# Fitting a nanobody to the helices of a YCII-related protein

How can a binder grip a surface where charged and oily side chains lie side by side? The helical site on this target, a YCII-related domain-containing protein from Actinomycetota, is rich in acidic residues interspersed with hydrophobic ones. Burying a charge costs it its water, so covering the oily patches means also accommodating their polar neighbors.

The target sequence is: MSSVIEYTMHVKPGQYEIVMEAYVDFADRFGESNPTEDLILVTGDPTAGVIRGIGVFTSGDEALDVVSAGMFVDFRDSVADLLAELPVRVDLDLVHVFVK

The starting nanobody, 125 residues long, is: EVQLQASGGGFVQPGGSLRLSCAASGYTISGYSMGWFRQAPGKEREFVSAIGGRLRGLTYYADSVKGRFTISRDNSKNTVYLQMNSLRAEDTATYYCAPLKFFAPSIKASGIDYWGQGTQVTVSS

Backbone model:
Amino acid sequence: MSSVIEYTMHVKPGQYEIVMEAYVDFADRFGESNPTEDLILVTGDPTAGVIRGIGVFTSGDEALDVVSAGMFVDFRDSVADLLAELPVRVDLDLVHVFVK
Amino acid sequence: EVQLQASGGGFVQPGGSLRLSCAASGYTISGYSMGWFRQAPGKEREFVSAIGGRLRGLTYYADSVKGRFTISRDNSKNTVYLQMNSLRAEDTATYYCAPLKFFAPSIKASGIDYWGQGTQVTVSS
């Protein structure tokens, strides 16, 4: 069964564009290094200062923790001082997808 | 094989200017973030500036160089530049360019996979 990781960042005032630039670059490189990531959506609300990544992974994706751990830690540390609060990671089951 | 060659360093008086170049070979910089770092004698290698390869290609600078240094890139020449103006003695260092894992405002040197040859910048009267 495919899994979903939602990662949410609340950025400090004035930091949205820098964190978004960093996150999109990280998301592409993370996905390139992780063959079990089928899809990544990056969303943002510049008024609310919210940036969210929604990654869809193949079920049984234990390789994610090994391959990507250092890169994720490097990203998290690089933007930590620009966030208004600790980021939130939520692990979910993929229940349904519709693509037209 | 990936090679990154920084050049354009030299001796300059305080207040002077230099333009550094970083030519890449075996590696296409288009779409990738690039950065400049420097190491003064007896100090750790520190971040100077970064330029993004995605979205708008934002630029970011260490506070110590903001307003004086300008990073740029020419993807058609596979080259990154650092224009250094209003140079100070504290800018004396060996300067290195490197590909970045991703664009970030506080990129640590420990996350860099390869370093090319640096170019020496000496600011002295």

All structures and binding outcomes here are computational estimates, and none has been measured. Numbering is sequential along each chain, rather than by an antibody scheme. Each step alters the running best, initially the starting nanobody, and is compared with it.

## Step 1: Arg54Gly

What happens when the binder's Arg54, in CDR2, loses its side chain? Arg54Gly is predicted to weaken binding. Neither design settles into a reliable pose, so contacts cannot explain the difference. The starting nanobody remains the running best.

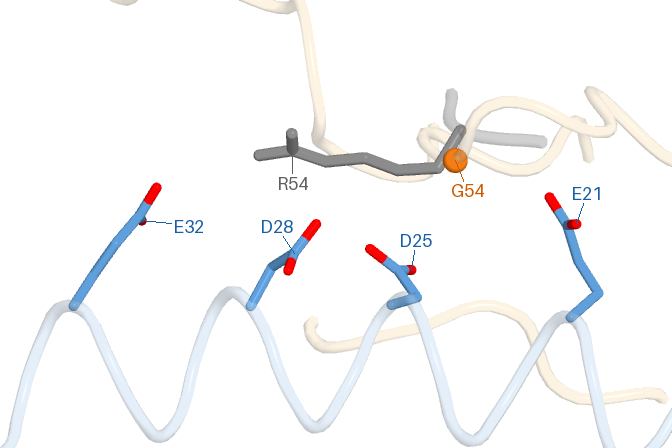
Arg54Gly is shown with target Glu21, Asp25, Asp28 and Glu32, with the old side chain gray, the new one orange and target residues blue. In every panel, a dashed line is a polar contact in that particular model; the discussion ignores those that don't recur across predictions.

## Step 2: Arg56Tyr

How does an aromatic ring compare with a positive charge at CDR2 position 56? Arg56Tyr comes out far ahead in the prediction. A credible pose now appears, in which the tyrosine lies against the target's Glu17, Met20 and Glu21 and its backbone hydrogen-bonds to Glu21. The flat ring plausibly covers the methionine and the glutamates' carbon stems better than a flexible charged chain. Tyr56 is carried forward.

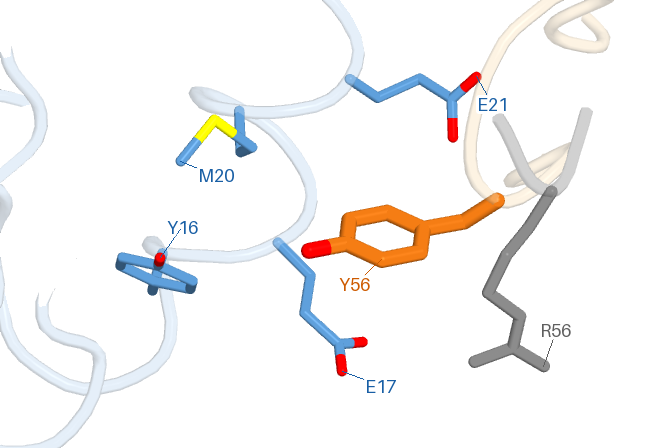
Arg56Tyr is shown with target Tyr16, Glu17, Met20 and Glu21.

## Step 3: Lys101Arg

Does it matter which basic residue occupies CDR3 position 101? Lys101Arg leaves predicted binding about the same. The lysine only grazes the target's Asp25, Arg29 and Asp74, whereas arginine forms a salt bridge with Asp74. Meanwhile, the binder's Arg54 loses contact with target Val24, which may offset any gain. Lys101 stays.

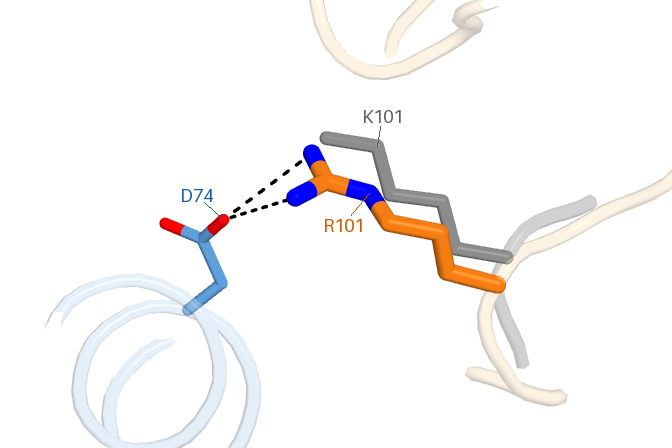
Lys101Arg is shown with target Asp74.

## Step 4: Tyr32Arg

What does a positive charge do at CDR1 position 32? Tyr32Arg makes little difference to the prediction. The tyrosine has no consistent target contact at this stage. Arginine pairs with the target's Glu32 but also rests against the like-charged Arg29, to which the binder's Lys101 gains a backbone hydrogen bond. Attraction and repulsion may roughly cancel, and Tyr32 is retained.

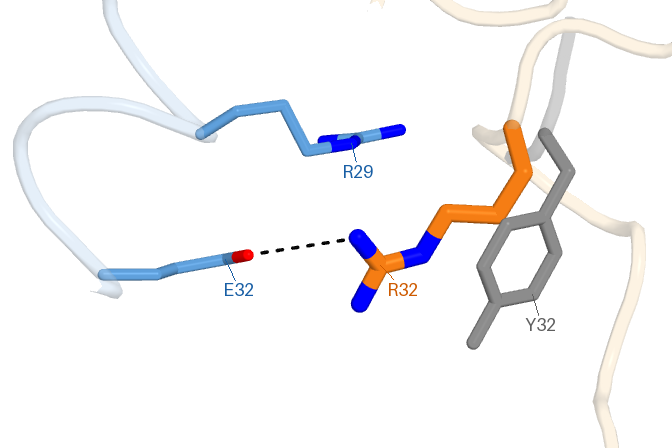
Tyr32Arg is shown with target Arg29 and Glu32.

## Step 5: Lys101Leu

What if binder position 101 carries no charge? Predicted binding is essentially unchanged by Lys101Leu. Leucine brushes the target's Asp25 and Arg29, as lysine does, and no longer reaches Asp74. With lysine, arginine and leucine faring alike, this side chain seems to contribute little here. The running best keeps its lysine.

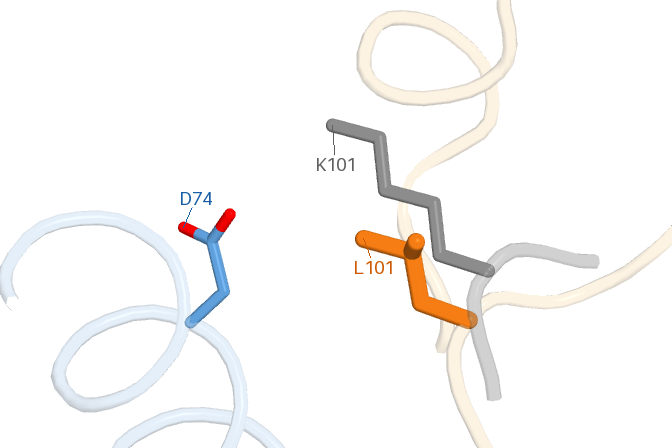
Lys101Leu is shown with target Asp74.

## Step 6: Phe102Glu

How does the binder respond to an acid at CDR3 position 102? Phe102Glu is predicted to diminish binding sharply. The phenylalanine nestles among the target's Asp25, Phe26, Asp74 and Phe75, and with glutamate there is no dependable pose. The likely cause is twofold: aromatic packing disappears, and a negative charge arrives near target aspartates. The substitution is discarded.

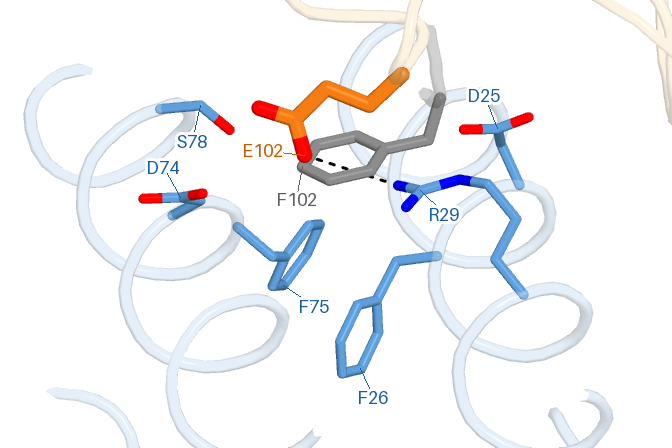
Phe102Glu is shown with target Asp25, Phe26, Arg29, Asp74, Phe75 and Ser78.

## Step 7: Phe102Leu

What about an aliphatic side chain in the same place? Phe102Leu is predicted to bind worse. Leucine keeps contact with the target's Asp74 and Phe75 but gives up Asp25 and Phe26. Elsewhere, binder Arg54 gains a salt bridge with target Glu32 and binder Phe103 packs against target Asp25, without making up the loss. Hydrophobicity seems to preserve a pose, while the broader ring fills the site better. Phe102 stays.

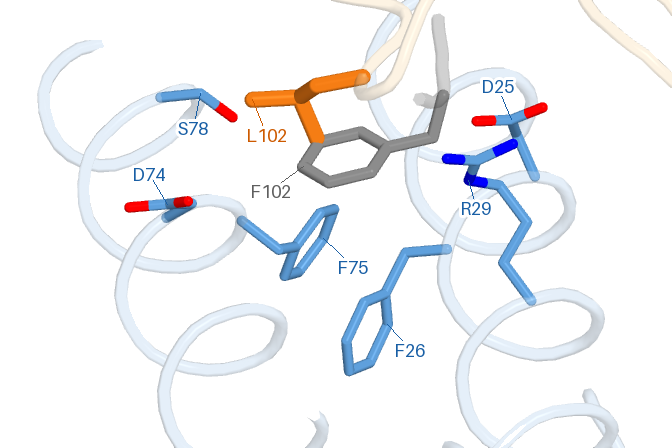
Phe102Leu is shown with target Asp25, Phe26, Arg29, Asp74, Phe75 and Ser78.

## Step 8: Phe103Thr

What follows from a small polar residue at CDR3 position 103? Phe103Thr is predicted to strengthen binding. The phenylalanine presses against the target's Ile18, Glu21 and Ala22, with a backbone hydrogen bond to Asp25, while threonine merely skims Glu21, Ala22 and Asp25.

Elsewhere, binder Tyr32 gains a hydrogen bond to target Glu32 and binder Lys101 meets target Met71, although binder Leu55 loses its backbone bond to target Glu21. Removing bulk may let the surrounding loops sit more comfortably. Thr103 joins Tyr56 in the running best.

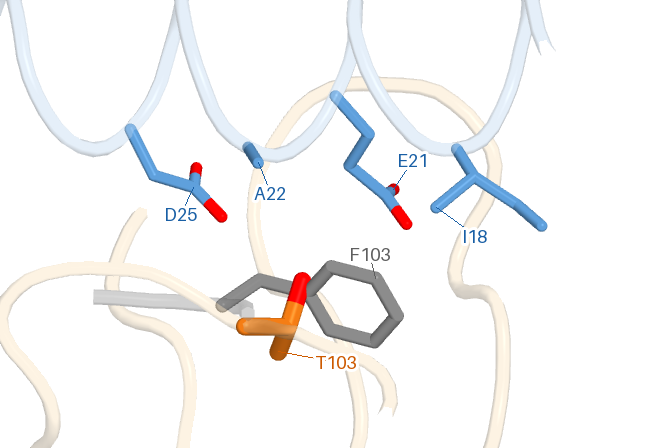
Phe103Thr is shown with target Ile18, Glu21, Ala22 and Asp25.

## Step 9: Phe102Arg

How does a positive charge fare at binder position 102? Phe102Arg falls far behind in the prediction. The ring now contacts the target's Ala22, Asp25, Phe26, Asp74, Phe75 and Ser78, and replacing it leaves no trustworthy pose. Since charges of both signs fare badly, this spot appears to call for nonpolar packing despite its aspartates. Phe102 is kept.

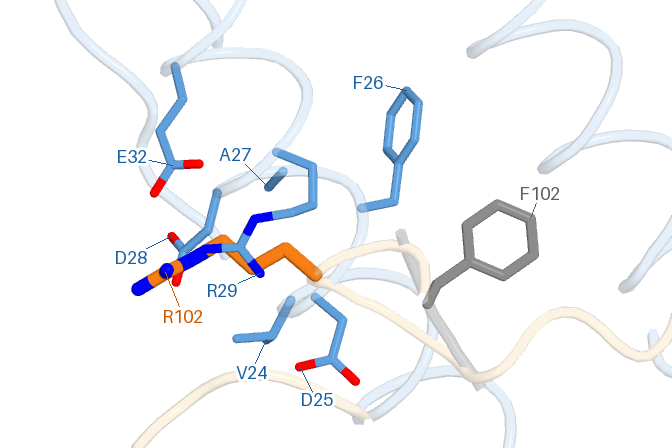
Phe102Arg, with the variant laid onto the earlier design's pose, is shown with target residues Val24 through Arg29 and Glu32.

## Step 10: Ser33Ala and Ile112Val

What comes of trimming the binder's Ser33 in CDR1 and Ile112 in CDR3 together? Ser33Ala with Ile112Val is predicted to boost binding greatly. Serine hydrogen-bonds to the target's Asp25, which alanine hardly touches. Neither residue at position 112 makes a steady target contact.

The backbones of binder Gly53 and Arg54 now hydrogen-bond to target Asp25, and that of Leu55 regains target Glu21. Binder Tyr56 loses contact with target Met20, as does binder Phe102 with target Asp25. Removing the hydroxyl may free Asp25 for CDR2, but this step cannot divide the credit between the substitutions. Both are carried forward.

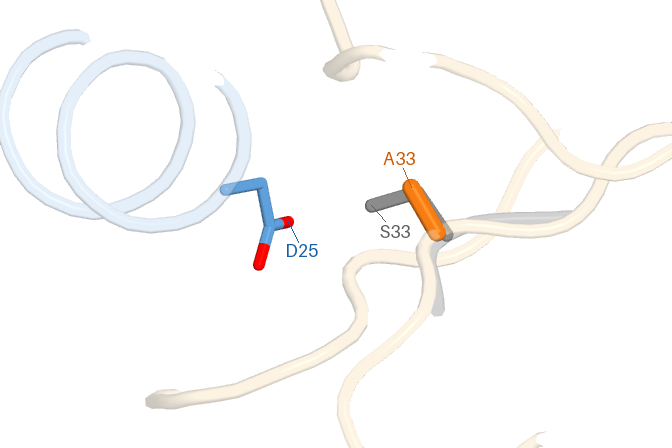
Ser33Ala is shown with target Asp25.

## Step 11: Thr103Asp

What happens with aspartate, similar in size to threonine, at binder position 103? Thr103Asp is expected to hurt badly. Threonine only brushes the target's Ala22, yet the variant has no reliable pose. A carboxylate here would probably be repelled by the target's nearby Glu21 and Asp25, so even a lightly engaged position can be demanding. Thr103 remains.

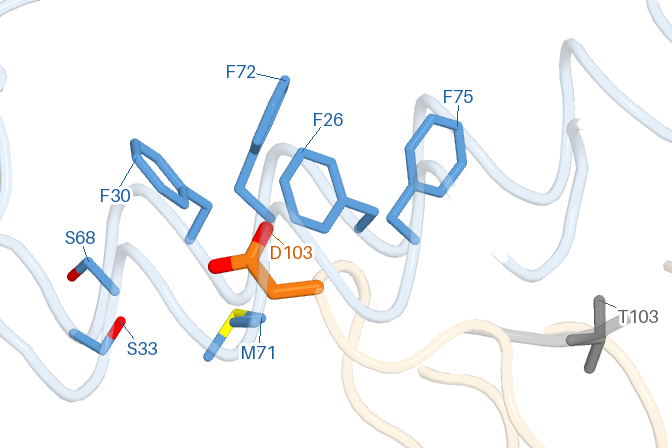
Thr103Asp, with the variant laid onto the earlier design's pose, is shown with target Phe26, Phe30, Ser33, Ser68, Met71, Phe72 and Phe75.

## Step 12: Tyr56Lys

How does lysine compare with tyrosine at binder position 56? Tyr56Lys comes out behind in the prediction. Lysine forms a salt bridge with the target's Glu17 and keeps the backbone bond to Glu21, but loses the ring's packing against Glu21. Binder Leu55 also loses its backbone bond to that glutamate. As the original arginine suggests too, covering this surface seems worth more than matching its charge. Tyr56 stays.

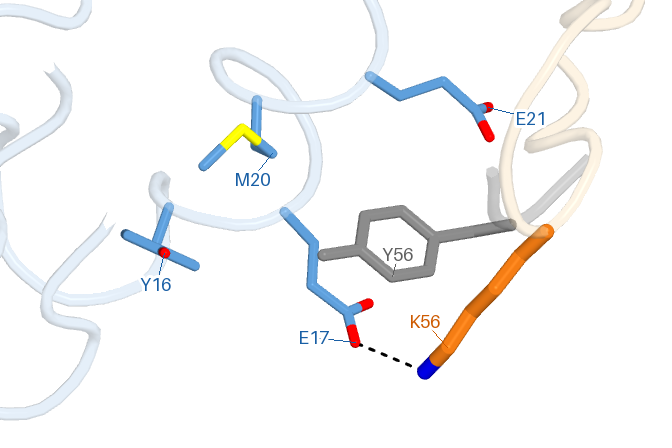
Tyr56Lys is shown with target Tyr16, Glu17, Met20 and Glu21.

## Step 13: Leu55Pro

What does proline do at CDR2 position 55? Leu55Pro is predicted to bind much worse. Leucine spans the target's Met20, Glu21 and Val24 and makes a backbone hydrogen bond to Glu21. Proline, which has no backbone NH to donate, keeps only packing against Glu21.

Binder Tyr56 picks up target Met20, but binder Gly31, Arg54 and Lys101 lose interactions with target Arg29, including Arg54's close approach to a like charge. Lost hydrophobic cover and an altered backbone probably both matter. Leu55 is retained.

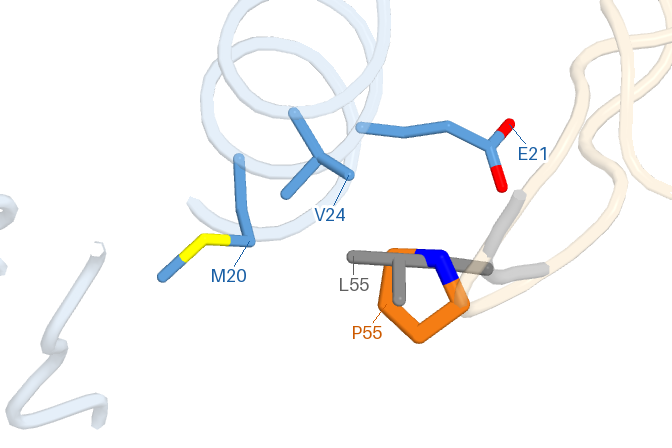
Leu55Pro is shown with target Met20, Glu21 and Val24.

## Step 14: Gly52Leu

What results from adding a side chain at CDR2 position 52? Gly52Leu is predicted to weaken binding severely. Glycine makes only glancing contact with the target's Glu21 and Asp25, and leucine leaves no convincing pose. It may crowd the acids that hold CDR2, or disfavor a backbone shape that glycine allows. Gly52 stays.

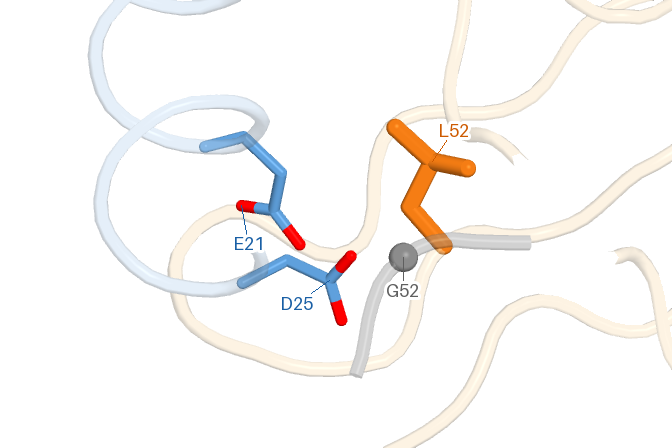
Gly52Leu is shown with target Glu21 and Asp25.

## Step 15: Leu58Val

How does a shorter hydrophobic residue perform at CDR2 position 58? Leu58Val is expected to hurt. Both residues lie against the target's Ile18 and Glu21 and make a backbone bond to Glu21, but only leucine extends to Glu17. That reach seems to matter, even though binder Tyr56 regains target Met20 in the variant. The running best keeps Leu58.

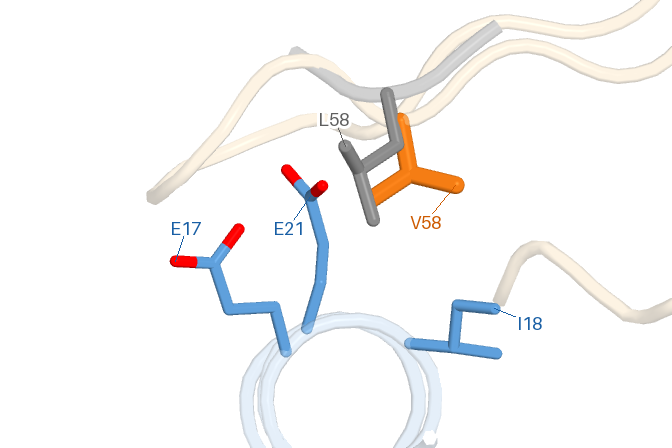
Leu58Val is shown with target Glu17, Ile18 and Glu21.

## Step 16: Leu55Ala

What if binder position 55 carries just a methyl group? Leu55Ala is predicted to diminish binding. Alanine touches the target's Glu21 but loses Met20, Val24 and the backbone bond, while binder Tyr56 takes up Met20. Alanine still has its backbone NH, so leucine's packing may be what positions that bond. The setback is milder than with proline, but Leu55 stays.

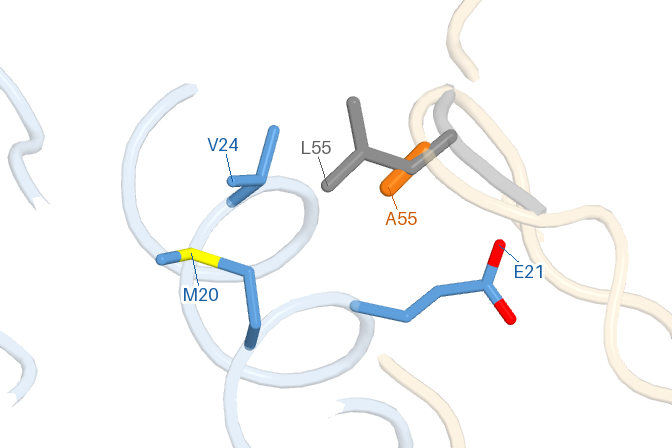
Leu55Ala is shown with target Met20, Glu21 and Val24.

## Step 17: Thr103Tyr

How does an aromatic residue at binder position 103 fare in the present design? Thr103Tyr lands far behind in the prediction. Unlike threonine, tyrosine leans firmly on the target's Glu21, Ala22 and Asp25 and makes a backbone bond to Asp25. Binder Arg54, Tyr56 and Phe102 also gain packing, with target Asp28, Met20 and Asp25 respectively.

However, binder Gly53 and Arg54 lose their backbone bonds to target Asp25, and binder Gly31 loses its bond to target Arg29. Like phenylalanine, this ring appears to make contacts at its neighbors' expense. Thr103 is kept.

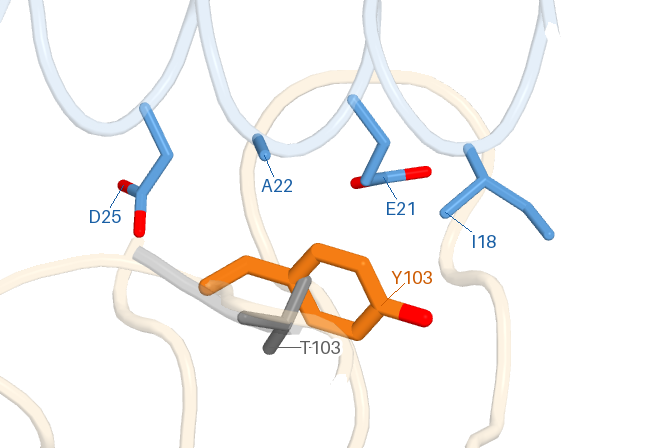
Thr103Tyr is shown with target Ile18, Glu21, Ala22 and Asp25.

## Step 18: Leu55Asn

What does a polar side chain of roughly leucine's shape do at binder position 55? For Leu55Asn, predicted binding is far worse. Asparagine only grazes the target's Glu21 and Val24, losing Met20 and the backbone bond, and binder Arg54 loses its backbone bond to target Asp25. An amide is probably a poor match for the oily patch, which would explain a larger setback than with alanine. Leu55 remains.

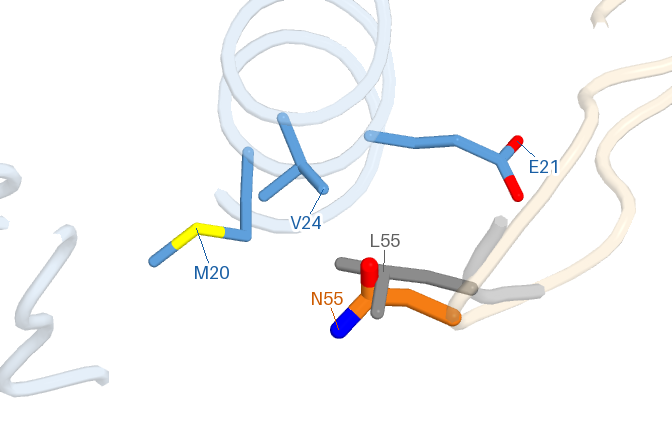
Leu55Asn is shown with target Met20, Glu21 and Val24.

## Step 19: Ala33Ser

What happens if serine returns to binder position 33 while Val112 stays? Ala33Ser is predicted to bind worse. Serine again hydrogen-bonds to the target's Asp25, while binder Gly53 and Arg54 lose their backbone bonds to it. The main-chain bond between binder Lys101 and target Phe26 also disappears.

This isolates a benefit from Ala33 and supports the idea that the hydroxyl competes with CDR2 for Asp25. The contribution of Val112 remains uncertain. Ala33 is kept.

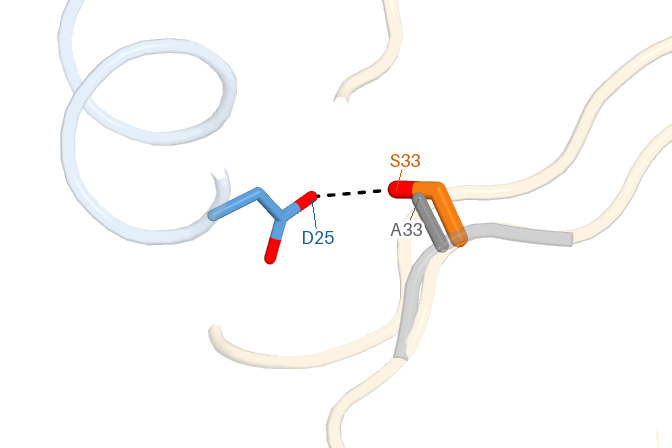
Ala33Ser is shown with target Asp25.

## The resulting design

The overall best is the design from step 10, carrying Ser33Ala, Arg56Tyr, Phe103Thr and Ile112Val. It comes out far ahead of the starting nanobody in the prediction, and its interface is modelled with confidence.

Its sequence is: EVQLQASGGGFVQPGGSLRLSCAASGYTISGYAMGWFRQAPGKEREFVSAIGGRLYGLTYYADSVKGRFTISRDNSKNTVYLQMNSLRAEDTATYYCAPLKFTAPSIKASGVDYWGQGTQVTVSS

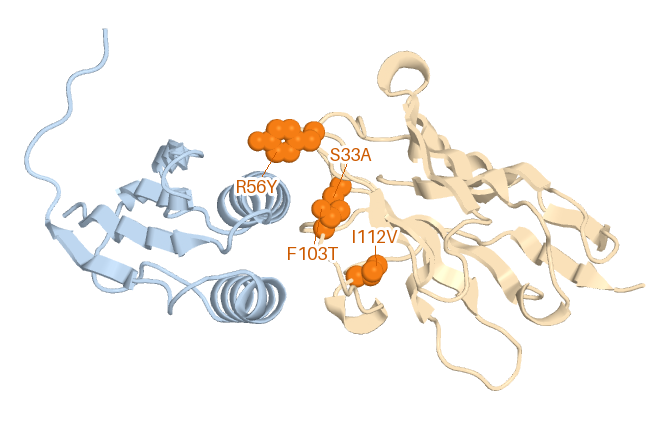
The whole final complex is shown with the target pale blue, the binder pale orange and the side chains that differ from the start as orange spheres.

## What this target wants from a binder

The predictions favor meeting the target's central acids with backbone. Binder Gly53 and Arg54 hydrogen-bond this way to target Asp25, and binder residues 55 through 58 to target Glu21. Small residues seem to protect this arrangement: glycine at 52, alanine at 33 and uncharged threonine at 103.

Around those bonds, they favor well-fitted hydrophobic and aromatic side chains. Binder Leu55 covers target Met20 and Val24, Tyr56 lies along target Glu17 and Glu21, and Leu58 reaches target Glu17 and Ile18. In CDR3, Phe102 sits against target Phe26 and Phe75, while Pro105, never varied, contacts target Ile18 and Leu82. Binder Arg54 adds a salt bridge to target Asp28, and Gly31 and Tyr32 engage target Arg29 and Glu32. Positions 32 and 101 appear tolerant, at least in the earlier design where they were varied.

The predictions argue against either charge at binder position 102, an acid or a ring at 103, bulk at 52, a hydroxyl at 33 and a basic residue at 56. They also disfavor shortening Leu55 or Leu58, and especially proline or asparagine at 55. Despite the site's acidity, no newly introduced positive charge improves predicted binding, and an added contact seems worthwhile only if it leaves the surrounding backbone bonds intact.